Designing a minibinder against a bacterial translation elongation factor-like protein

A phenylalanine on a surface strand is the most distinctive residue at this site on a bacterial translation elongation factor-like protein. Valine and isoleucine side chains lie nearby, bordered by polar and charged loops.

Target sequence: MAKKIGIVIHVFGKISVAILKLESELKVGDSIQFKGKHTDFTQAIESIQVNHEQIQKAQKGDDVGVKTTQSVEEGDEVFLAE

Starting 70-residue minibinder: GNFLDDVDLDDEDDEDFFDAIAYLLYLIMNAMGRPMTSKDIRKFRSIYKTMSKEARKELFERLKEMAAQQ

At the start, the binder's first helix sets Asp19, Ala22, Tyr23 and Tyr26 against that phenylalanine, target Phe12. Binder Ile41 joins them from the second helix, and binder Phe3 reaches from a loop onto the neighbouring strands. All structures here, and all judgments of whether a mutation strengthens, weakens or preserves binding, are computed rather than measured.

Q: What does mutating binder alanine 20 to glutamate do?

A: Predicted affinity rises, and the mutation is kept. In the first helix, Ala20 only grazes target Ile15, whereas Glu20 rests against Ile15 and Lys14 and forms a salt bridge with the lysine. Its greater reach and negative charge probably suit this loop. Binder Asp14 also gains a salt bridge to target Lys14.

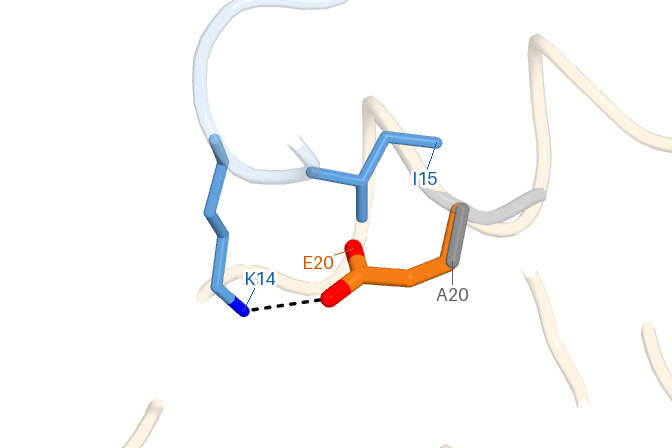
Alanine 20 to glutamate, with the old side chain gray, the new one orange, and target Lys14 and Ile15 blue. Dashes in these pictures mark polar contacts in a single prediction; the description keeps to bonds found in a majority of the models.

Q: What about aspartate 14 to serine with methionine 36 to glutamine?

A: This candidate is predicted to bind worse than the best design so far. Ser14, being uncharged, loses the salt bridge to target Lys14. In the loop, Gln36 keeps methionine's backbone hydrogen bond to target His10. The lost charge pairing may matter, but neither mutation is tested alone.

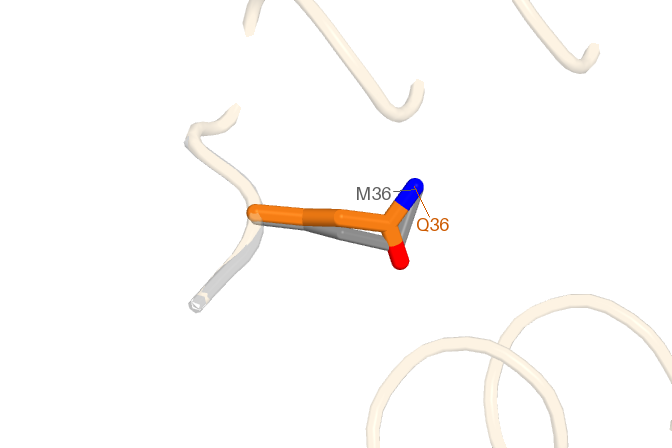
Methionine 36 to glutamine, with no target residue close enough to draw.

Q: How does leucine 27 to histidine fare?

A: It is predicted to be deleterious. Leu27, in the first helix, lies against target Asn51 and His52. Histidine keeps these contacts and adds hydrogen bonds to their backbone, so the contacts alone do not explain the result.

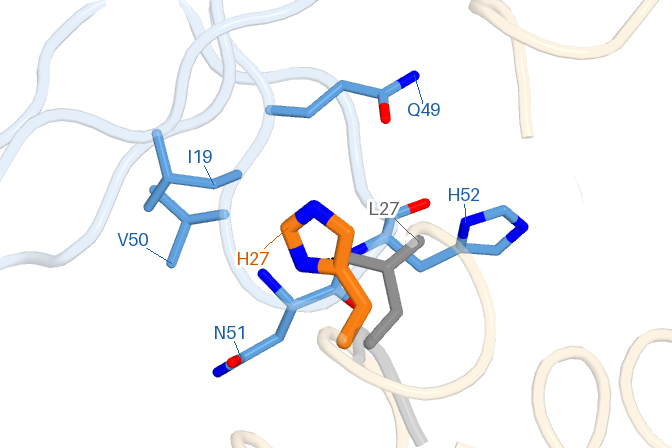
Leucine 27 to histidine, near target Gln49, Val50, Asn51 and His52.

Q: What follows from phenylalanine 3 to leucine with leucine 4 to phenylalanine?

A: The swap is predicted to diminish binding. Phe3 lies across target Val17, Gln49, Gly65, Val66 and Lys67, while Leu4 brushes target Ile15. Neither replacement holds a steady contact, suggesting that the ring cannot do the same job one position along the loop.

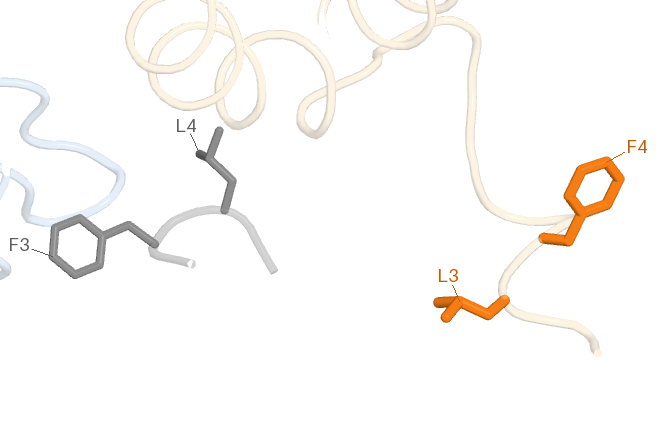
Phenylalanine 3 to leucine and leucine 4 to phenylalanine, with the old binder overlaid on the new pose and no target residue near enough to draw.

Q: And leucine 4 to phenylalanine with aspartate 19 to methionine?

A: Predicted affinity falls. Asp19 hydrogen-bonds to the backbone of target Gly13 and Lys14, a role methionine is poorly equipped for. The binder adopts a different pose, with Met19 on the patch around target Val17 and Gly65, and Phe4 just grazing target Phe12. Aspartate may therefore help set the orientation.

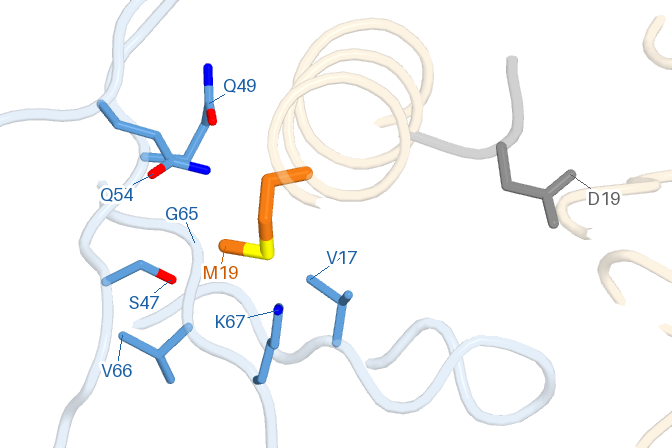
Aspartate 19 to methionine near target Val17, Gln49 and Gly65, with the old binder overlaid on the new pose.

Q: What comes of tyrosine 23 to phenylalanine with tyrosine 26 to tryptophan?

A: This candidate is predicted to bind better, and both mutations carry forward. Lacking the hydroxyl, Phe23 exchanges a hydrogen bond to target Gln49 for packing, and still covers Phe12, Ile15, Val17 and Ile19. Position 26 shifts from target His10, Phe12 and Ile19 to Ile19, Asp63 and Val64. The new rings plausibly fit this largely nonpolar face better, though their contributions cannot be separated.

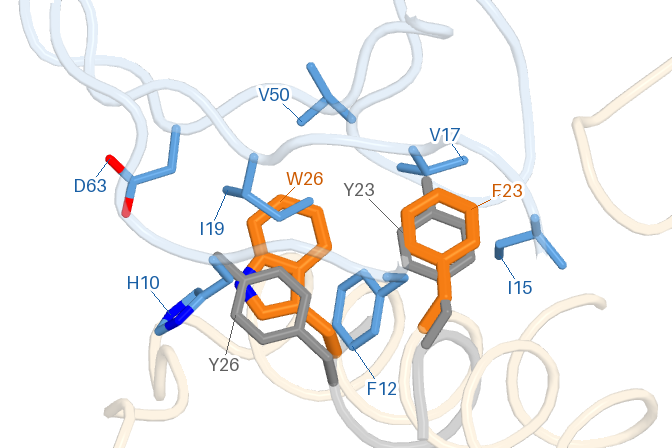
Tyrosine 23 to phenylalanine and tyrosine 26 to tryptophan, with target Phe12, Val17, Ile19 and Asp63.

Q: What is the effect of aspartate 16 to threonine with alanine 67 to leucine?

A: The pair is predicted to boost binding and joins the best design so far. In the first helix, Thr16 settles against target Lys14, which Asp16 only skims. In the third, Leu67 meets target Asn51 and His52, where alanine scarcely reaches His52. Closer packing at either place could explain the gain.

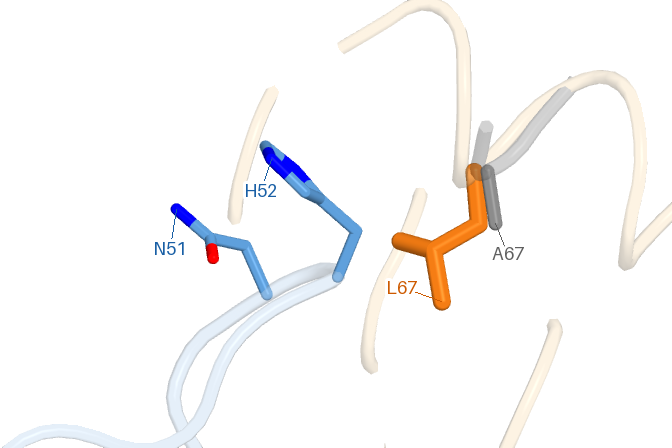
Alanine 67 to leucine, beside target Asn51 and His52.

Q: How about arginine 45 to glutamate?

A: The mutation is predicted to be neutral and is not kept. Neither side chain at this second-helix position steadily contacts the target, which may be why reversing the charge matters little.

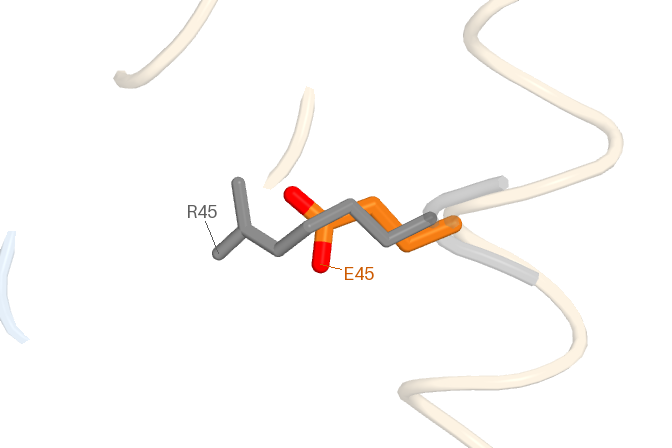
Arginine 45 to glutamate, with no target residue near enough to show.

Q: What happens with binder glutamate 12 to valine and asparagine 30 to lysine?

A: Together they are predicted to be damaging. Asn30, in the first helix, lightly touches target Val50 and Asp63; Lys30 leans on Asp63 and hydrogen-bonds to target Asn51. Binder loop position 12 has no steady contact before or after. Elsewhere, binder Trp26 loses target Val64, and binder Leu67 loses Asn51.

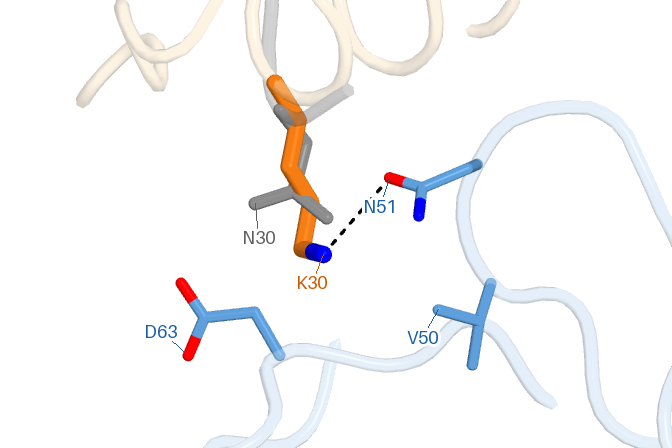
Asparagine 30 to lysine, with target Val50, Asn51 and Asp63.

Q: What does asparagine 30 to lysine do alone?

A: It is predicted to be tolerated, with binding about unchanged, and is not adopted. Lys30 gains a salt bridge to target Asp63, perhaps offset as binder Trp26 trades target Val64 for His10. The previous candidate's decline thus seems to stem from binder Val12 or the combination, although no direct contact at that position explains it.

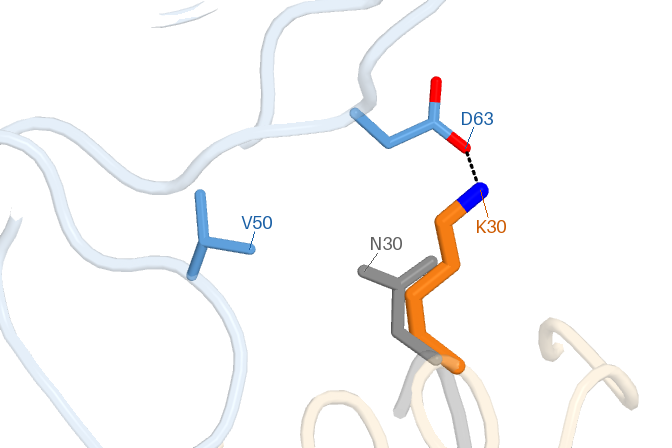
Asparagine 30 to lysine, with target Val50 and Asp63.

Q: What if arginine 45 to glutamate accompanies tyrosine 48 to phenylalanine?

A: Predicted affinity falls. Glu45 now grazes target Phe12, while position 48, also in the second helix, has no lasting contact with either ring. Since Glu45 alone is predicted to be neutral, Phe48 or the pairing is the likely cause, presumably through an indirect effect.

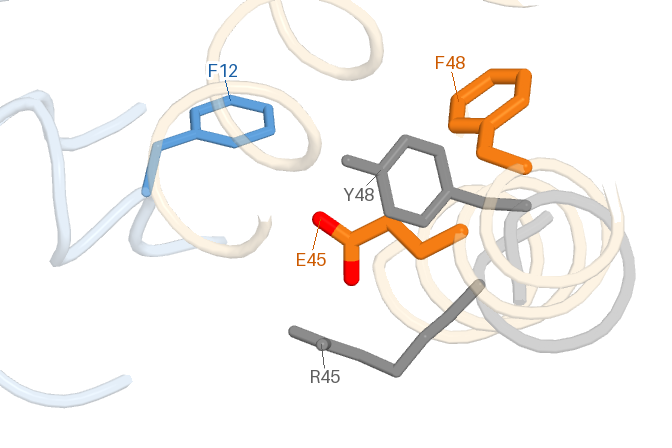
Arginine 45 to glutamate and tyrosine 48 to phenylalanine, with target Phe12.

Q: How does phenylalanine 23 to alanine fare with leucine 27 to glutamine?

A: This candidate is predicted to bind far worse. Ala23 retains target Phe12 but gives up Ile15, Val17, Ile19 and Gln49. Position 27 moves from target Gln49 and Val50 to Asn51. Removing the ring probably leaves a hollow at the centre of the interface, though the polar glutamine may contribute too.

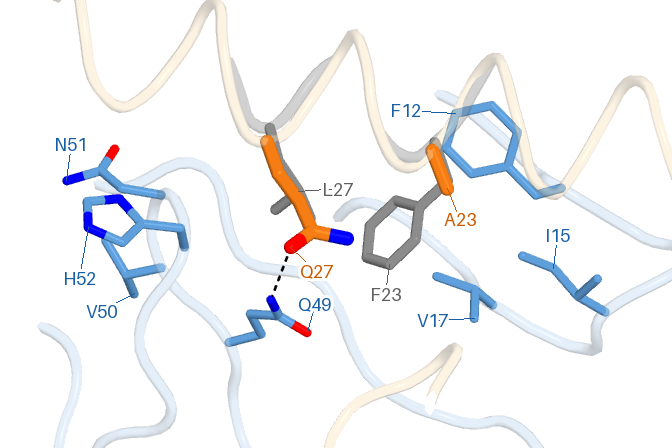
Phenylalanine 23 to alanine and leucine 27 to glutamine, with target Phe12, Ile15, Val17, Gln49 and Asn51.

Q: What about threonine 16 to aspartate with tryptophan 26 to leucine?

A: The pair is predicted to be strongly deleterious. Asp16 replaces packing against target Lys14 with a backbone hydrogen bond. Leu26 keeps target Ile19 but leaves Asp63 and Val64 for His10 and Phe12, much like the original tyrosine. Both mutations undo parts of earlier gains, so either could be responsible.

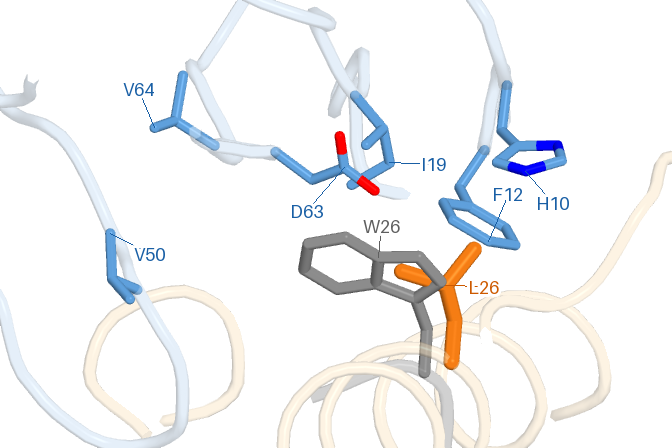
Tryptophan 26 to leucine, among target His10, Phe12, Ile19, Asp63 and Val64.

Q: What results from leucine 4 to tryptophan with alanine 22 to threonine?

A: Predicted affinity falls sharply. Trp4 reaches target Gln49 and His52, whereas Leu4 only brushes target Ile15. Thr22 still meets target Phe12, but binder Ile41 loses that ring and binder Met36 loses its hydrogen bond to target His10. Extra bulk at either position may displace neighbouring contacts.

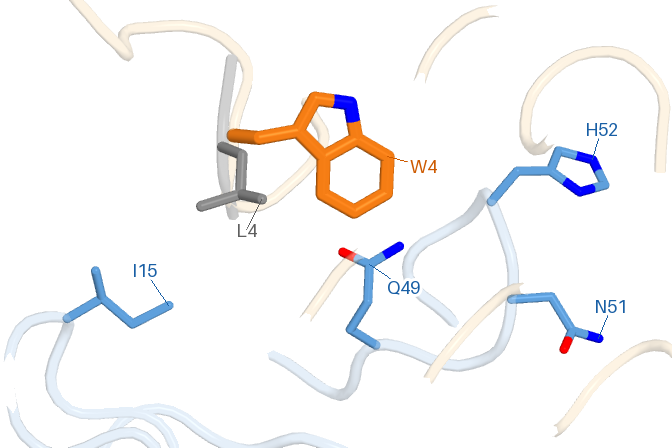
Leucine 4 to tryptophan, with target Ile15, Gln49, Asn51 and His52.

Q: And threonine 16 to asparagine with aspartate 19 to tyrosine?

A: These mutations are predicted to diminish binding greatly. Beforehand, both positions touch target Lys14; afterwards, the binder cannot be placed reliably, so its contacts are unknown. A bulky tyrosine probably cannot reproduce aspartate's hydrogen bonds to the target backbone, but Asn16 may share the blame.

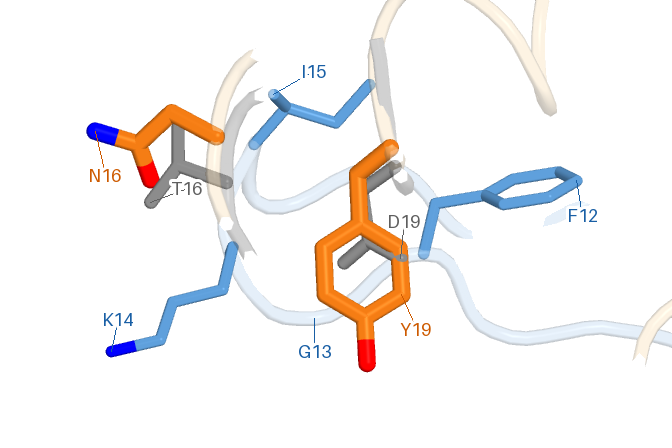
Aspartate 19 to tyrosine and threonine 16 to asparagine, with target Phe12, Gly13, Lys14 and Ile15.

Q: What do phenylalanine 3 to histidine and threonine 16 to glutamate do?

A: They are predicted to be severely damaging. Glu16 stays against target Lys14, but His3 loses all of phenylalanine's steady contacts, including its backbone hydrogen bond to target Gln49. As with leucine earlier, the replacement disengages, suggesting that this patch prefers a flat, nonpolar ring.

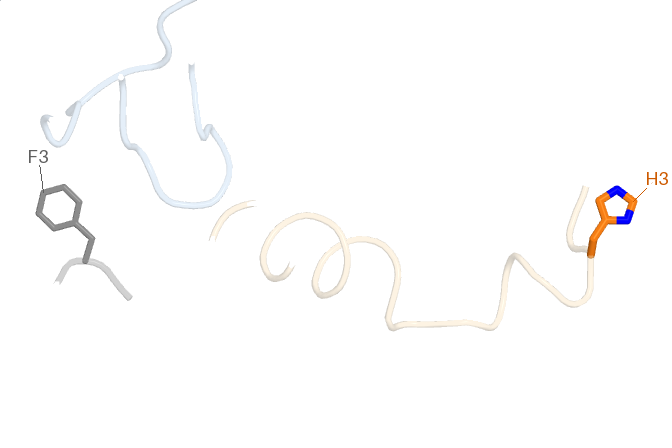
Phenylalanine 3 to histidine, with the old binder overlaid on the new pose and no target residue close enough to show.

The best design overall combines alanine 20 to glutamate, tyrosine 23 to phenylalanine, tyrosine 26 to tryptophan, aspartate 16 to threonine and alanine 67 to leucine. It is predicted to bind far better than the start, and its interface is modelled with confidence.

Final sequence: GNFLDDVDLDDEDDETFFDEIAFLLWLIMNAMGRPMTSKDIRKFRSIYKTMSKEARKELFERLKEMLAQQ

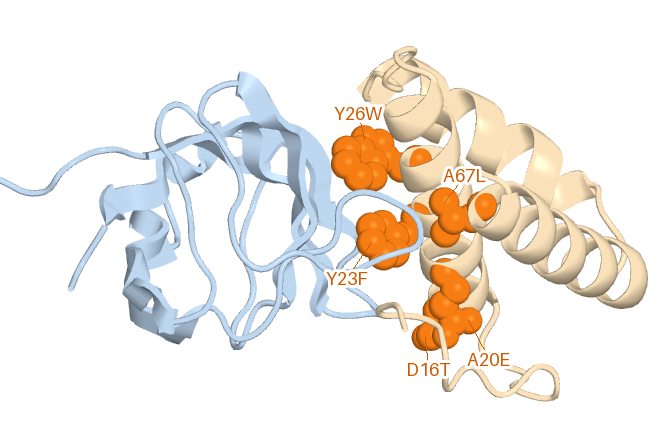
The whole final complex, with the target pale blue, the binder pale orange and side chains that differ from the start as orange spheres.

The predictions favor a binder that lays aromatic rings across the target's strands: phenylalanine at position 3 over Val17 and Gly65 to Lys67, phenylalanine at 23 among Phe12, Ile15, Val17 and Ile19, and tryptophan at 26 against Ile19, Asp63 and Val64. At the target's Lys14 loop, they favor aspartate at binder position 19 to hydrogen-bond with the backbone, flanked by binder Thr16 and Glu20. Leucines at binder positions 27 and 67 suit the target loop from Gln49 to His52, while binder Ala22 and Ile41 close around target Phe12.

They disfavor candidates that shrink the aromatic side chains, replace binder Asp19, make position 27 polar or add bulk at positions 4 and 22, though most of that evidence comes from paired mutations. An added hydrogen bond or salt bridge does not by itself ensure higher predicted affinity.